# Editing a minibinder against an HTH arsR-type domain-containing protein

The target is an HTH arsR-type domain-containing protein from the Patescibacteria group.

Target sequence: MDEKELEKILKAFSNRRRILMLKILKKRNKISMGNMASQIKLSFRSTSKHFSILYTVGIVDREQHGLTMYYSLSSKPSSIISQILSII

Starting binder sequence: DRDRWREEFRAIREVLRRLAAKRPNLREAFDRFVEAVERALRRIDDSDNRRGRRRRRRGERRIWREILEFLFHLAEVADEED

Predicted structure:
């Protein structure tokens, strides 16, 4: 894994809101964008930005069902991602 | 595998060192972070029995917590970048 990829992963975890989102996902199989935004009390736009950061580095998966986007923890996380998720 | 873990931590440390180097007020915090991780590494039990494996997992989890806490400190000092 090169340093740029490692840096992106570490930065993705360097936000307390994103950590809260991941804790929620550890308790649920998946959650819609709207339900996450409601639970963490952020706008739809802010929540979408956080999910995009997590998706880009492979921490979460996403799946669209009709007009609704659902997110879940990655089914095949990299070693560093798996290790950090195990302690959250 | 202790050697793999030390190599993995070395890579993480280098990334965090570079990110912290751009902000003078992070140097002391980074040095304390490295010292805390090294202290935790020295306490990891190499025993191949059940007690040793359990203590090793606890030590590894503490190290990841130290890494995560430093990432939060780094984020608080700098604006989040995408």
């Amino acid at each position: 894994m090169d340093e740029k990829e490692l840096e992106k992963i570490l930065k993705a975890f360097s936000n307390r809101r994103r950590i809260l989102m991941l804790k929620i996902l550890k308790k649920r199989n998946k959650i819609s964008m709207g339900n996450m935004a409601s639970q963490i009390k952020l706008s739809f736009r802010s929540t979408s930005k956080h999910f995009s950061i997590l998706y880009t580095v492979g921490i979460v998966d996403r799946e669209q069902h009709g007009l609704t986007m659902y997110y879940s923890l990655s089914s095949k996380p990299s070693s560093i991602i798996s290790q950090i998720l195990s302690i959250i | 595998d202790r050697d793999r873990w030390r190599e993995e931590f070395r890579a993480i440390r280098e990334v965090l060192r570079r990110l912290a180097a751009k902000r003078p007020n992070l140097r002391e915090a980074f040095d304390r972070f490295v010292e805390a991780v090294e202290r935790a590494l020295r306490r990891i039990d190499d025993s191949d029995n059940r007690r040793g494996r359990r203590r090793r997992r606890r030590g590894e989890r503490r190290i990841w917590r130290e890494i995560l806490e430093f990432l939060f400190h780094l984020a608080e000092v700098a604006d989040e970048e995408d």

All structures and effects on binding described here are computed, not measured.

## 1. E81N

Binder E81, in helix 3, has no steady contact with the target. Replacing it leaves predicted affinity essentially unchanged. Asparagine makes no contact either, so this charge probably matters little.

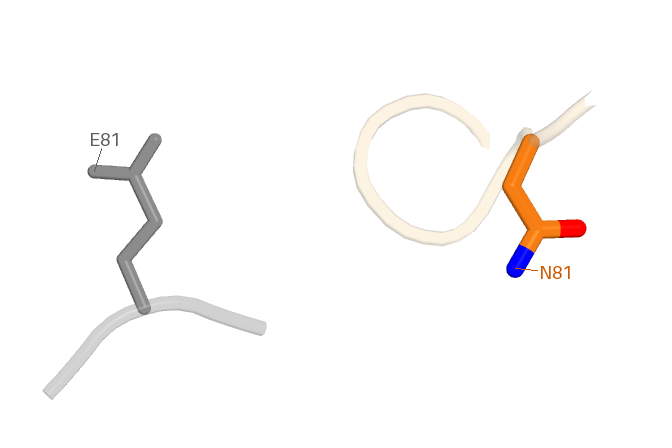
E81N with the old binder laid onto the new pose and no target residue close enough to draw; close-ups show old side chains gray, new ones orange and target residues blue. Only one of the repeated predictions is pictured each time, with dashes for its possible hydrogen bonds; only those that persist from model to model count as bonds in the text.

## 2. W64L+L71W

In helix 3, binder W64 lies against target I80, Q83, I84 and I87, and L71 against L10 and S14. The predicted effect is strongly negative, and no reliable pose emerges. Losing the broad indole ring, crowding position 71, or both could be responsible.

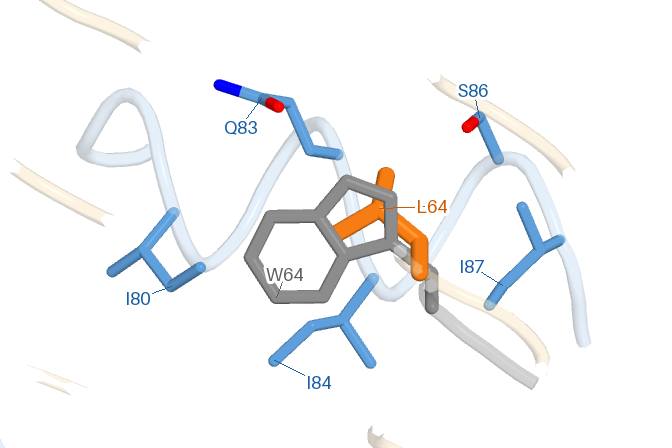
W64L with target I80, Q83, I84, S86 and I87.

## 3. R65K

Binder R65 only grazes target I87. The mutant comes out level in the prediction. Lysine keeps both the positive charge and the faint contact, which likely explains the tie.

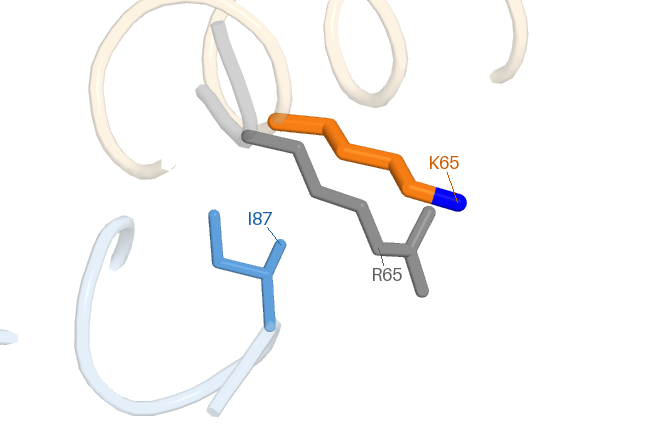
R65K with target I87.

## 4. F72L

The ring of binder F72, in helix 3, rests on target R16 and I19. With leucine, predicted affinity increases, making this the best design so far. L72 touches only R16, and binder I12 loses target I80. A smaller side chain may let the helix settle better, but the contacts do not explain the gain.

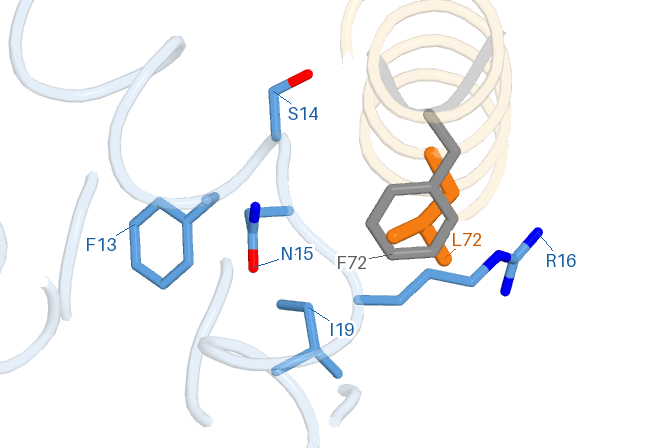
F72L with target F13, S14, N15, R16 and I19.

## 5. L68Q+L71Y

Binder L68 touches target I87, while L71 contacts L10 and S14 and makes a backbone hydrogen bond to the latter. This mutant comes out far behind in the prediction, without a trustworthy pose. Polar glutamine may suit the greasy surface poorly, or tyrosine may be too bulky.

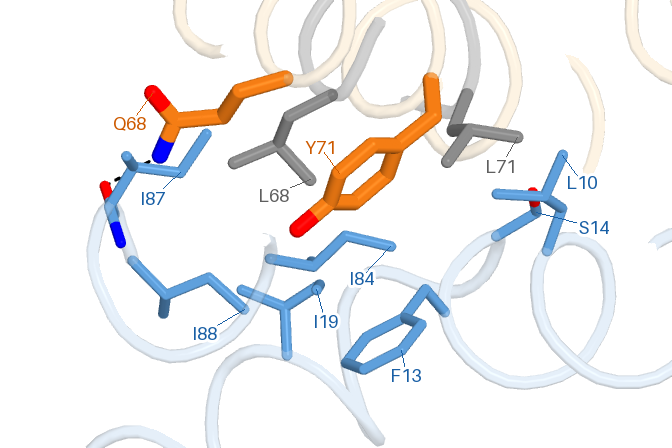
L68Q+L71Y with target L10, F13, S14, I19, I84, I87 and I88.

## 6. W64H+L71A

These edits shrink binder W64, which covers the target's I80 to I87 patch, and L71, which meets L10 and S14. Predicted affinity decreases sharply, and the binder's placement becomes uncertain. Histidine is smaller and more polar than tryptophan and may cover the isoleucines poorly, though this pair cannot separate the edits.

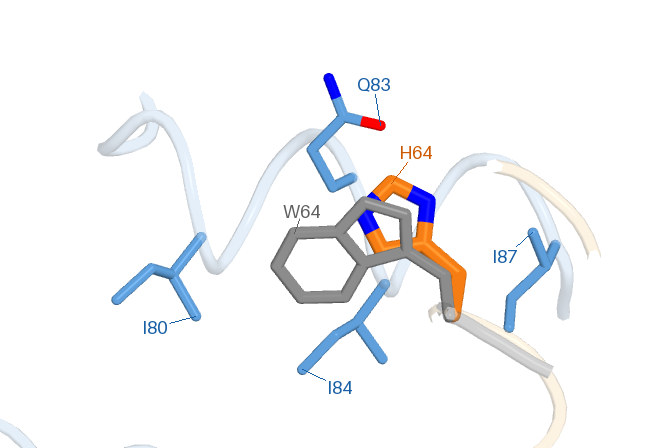
W64H, laid onto the earlier design's pose, with target I80, Q83, I84 and I87.

## 7. R18K+R65I

Binder R18, in helix 1, forms salt bridges with target E3 and E7, and R65 brushes I87. The predicted effect is neutral. K18 keeps only the E3 bridge, while I65 sits more firmly on I87. These shifts may cancel, or both may be minor.

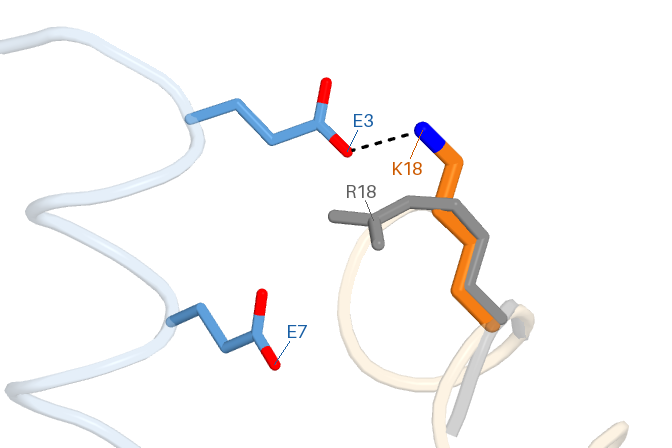
R18K with target E3 and E7.

## 8. L68F

Binder L68 leans on target I87. Enlarging it makes no real difference in the prediction. F68 reaches I19 and I88 too, and binder L16 and A75 gain contact with target L10 and N15. However, binder L71 loses S14 and L72 loses R16, so the ring seems to trade contacts for one another.

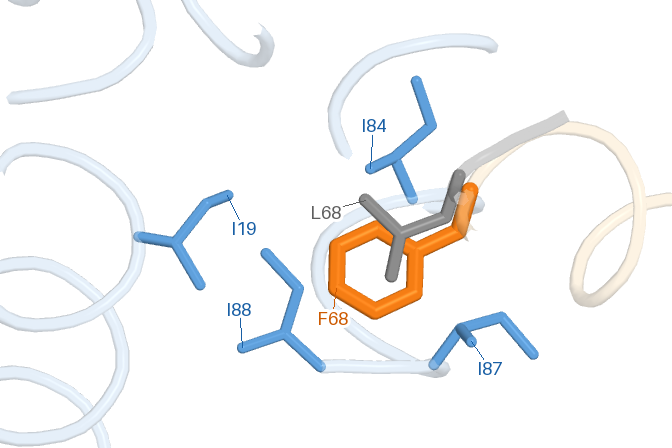
L68F with target I19, I84, I87 and I88.

## 9. R18M+W64K

Binder R18 pairs with target E3 and E7, and W64 spans I80, Q83, I84 and I87. The prediction puts this mutant far behind. M18 makes no steady contact, and K64 keeps only Q83 and I87. Both the lost salt bridges and the uncovered hydrophobic surface are plausible costs.

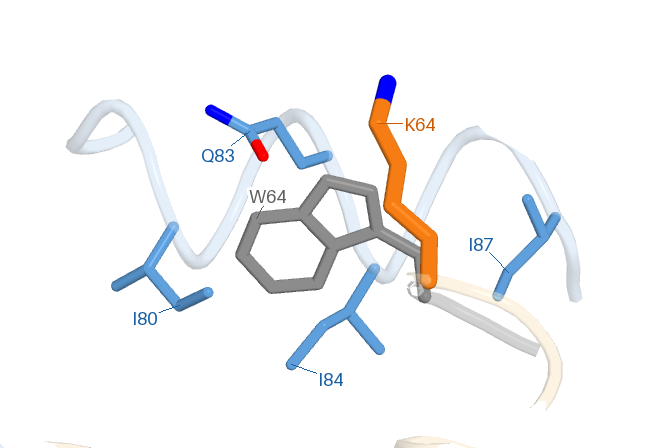
W64K with target I80, Q83, I84 and I87.

## 10. L19M+A21E

In helix 1, binder L19 lies against target K11, while A21 has no steady partner. Predicted affinity holds about steady. Methionine, similarly nonpolar, appears to stand in for leucine against K11, and E21 stays clear of the target.

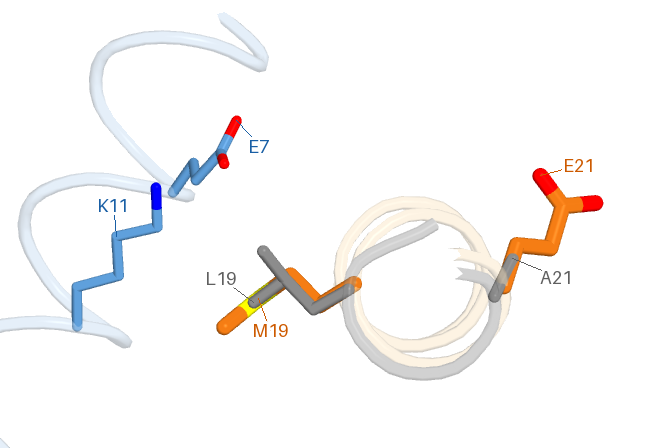
L19M+A21E with target E7 and K11.

## 11. E8N+L16V

Binder E8 and L16, in helix 1, just reach target I80 and L10, respectively. The mutant ties in the prediction. N8 loses its contact, V16 still skims L10, and target S14 passes from binder L71 to L72. Such light contacts probably contribute little.

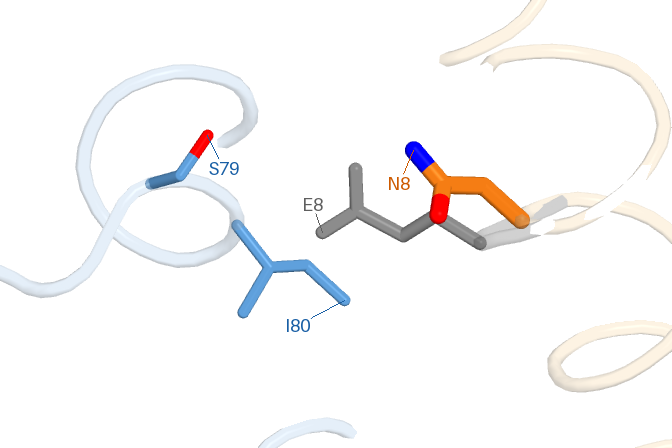
E8N with target S79 and I80.

## 12. A11R+D82E

Binder A11, in helix 1, grazes target L6, and the terminal D82 hydrogen-bonds to N15. The predicted effect is negligible. R11 bonds to the backbone of target M1, while E82 lets go of N15. Exposed bonds at chain ends compete with water and may be worth little.

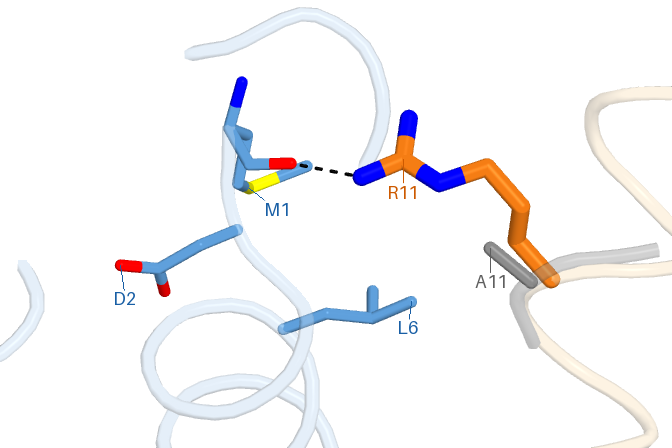
A11R with target M1, D2 and L6.

## 13. R61Y

Binder R61, in helix 3, rests on target I87. With tyrosine, the design comes out neither ahead nor behind in the prediction. Y61 keeps that contact, though binder L72 loses target R16. Either a ring or arginine's carbon chain apparently serves here.

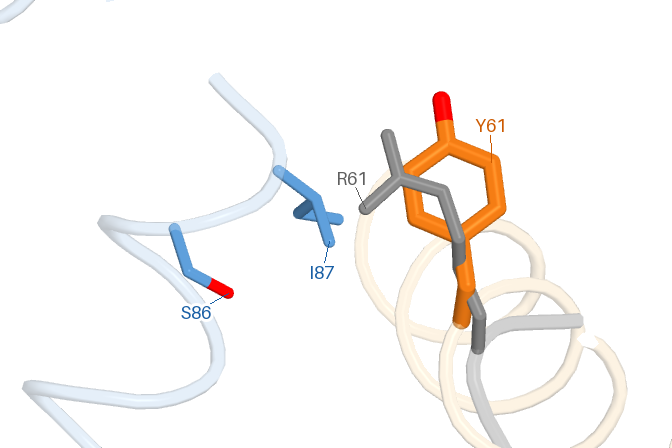
R61Y with target S86 and I87.

## 14. E14N+V15W

In helix 1, binder E14 sits near the like-charged target E3, and V15 nestles among E3, L6, E7 and L10. Predicted affinity decreases. N14 removes the repulsion, but W15 shifts to E7, L10 and K11, while binder W64 loses I87 and L71 loses S14. Tryptophan's bulk may displace the binder, although that edit is not tested alone.

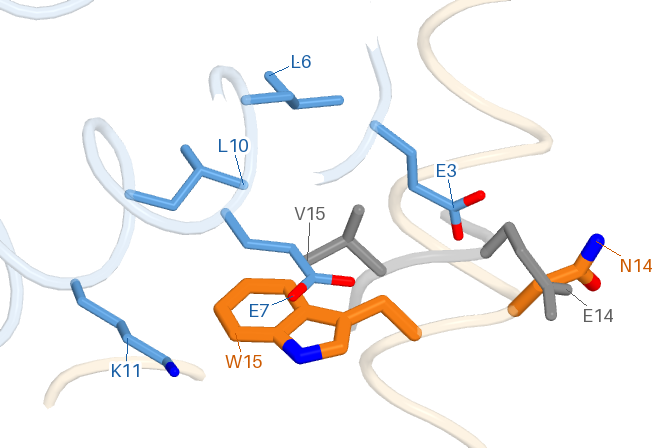
E14N+V15W with target E3, L6, E7, L10 and K11.

## 15. E8D+E81D

Binder E8 lightly touches target I80, and E81 has no steady partner. The prediction is much the same after shortening both. Neither aspartate holds a contact, consistent with both positions being peripheral.

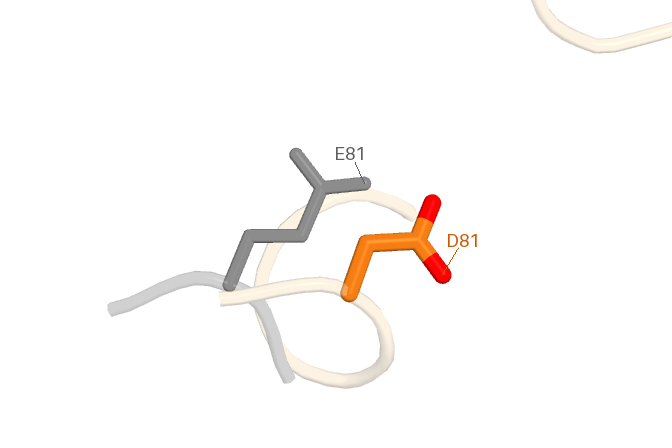
E81D, with no target residue close enough to draw.

## 16. E60V+L71A

In helix 3, binder E60 has no steady target contact, while L71 touches L10 and S14 and makes the backbone hydrogen bond to S14. The predicted effect is positive, and both edits join F72L in the best design so far.

V60 stays off the target and A71 only skims S14. Binder I12 and L16 now lie against target L10 and L72 against S14, though R18 loses its bridge to E7. A small residue at 71 may let its neighbors close in, but E60V could also contribute. The result suggests that W64H was the main liability in mutant 6.

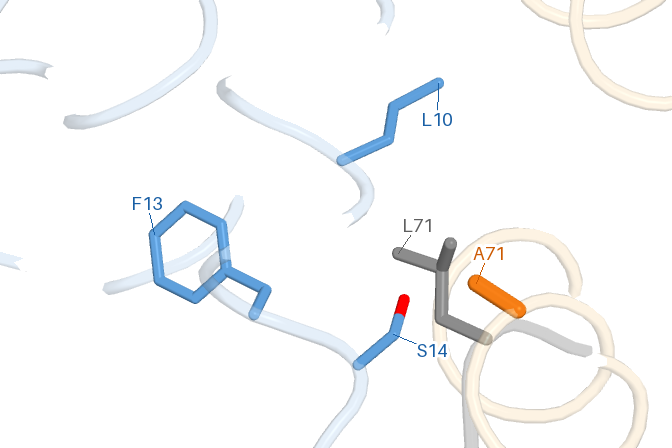
L71A with target L10, F13 and S14.

## 17. L19K+E76Y

Binder L19 lies across target E7 and K11, and E76, in helix 3, forms a salt bridge with R16. This mutant falls far behind in the prediction. K19 pairs with E7 but approaches the like-charged K11. Y76 touches and hydrogen-bonds to R16 without offering an opposite charge, and binder I12 and L16 lose target L10. Repulsion, the lost bridge and looser packing may all contribute.

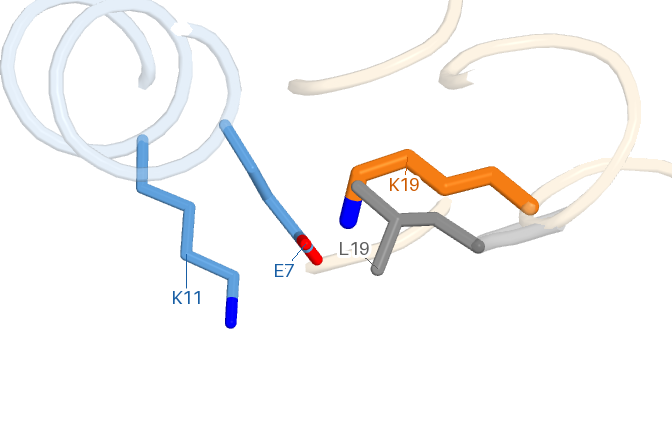
L19K with target E7 and K11.

## What this target wants from a binder

The best design overall is mutant 16, carrying E60V+L71A+F72L. It comes out far ahead of the start in the prediction, with a confidently modelled interface.

Final binder sequence: DRDRWREEFRAIREVLRRLAAKRPNLREAFDRFVEAVERALRRIDDSDNRRGRRRRRRGVRRIWREILEFALHLAEVADEED

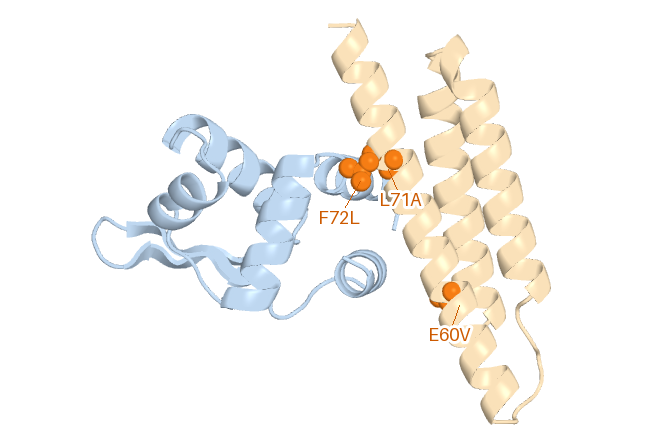
The final complex, with the target pale blue, the binder pale orange and side chains that differ from the start as orange spheres.

The predictions favor a hydrophobic center built from two binder helices. In helix 1, I12, a compact V15 and L16 cover target L6 and L10, and a nonpolar residue at 19 lies along K11. In helix 3, W64 covers target I80, Q83, I84 and I87, and L68 meets F13, I19 and I87, with phenylalanine also tolerated there. Near target S14 to R16, leucine is favored over phenylalanine at 72, and alanine is accommodated at 71 and 75.

At the edges, the predictions favor keeping a positive residue at binder 18 for target E3 and a negative one at 76 for target R16. Binder positions 8, 61, 65 and 81 accept the substitutions tried.

The changes to avoid are replacing W64, placing large aromatics at 15 or 71, putting a polar residue at 68 or a positive one at 19, and removing the charges at 18 or 76. Each appears only in paired edits, so these warnings are inferences.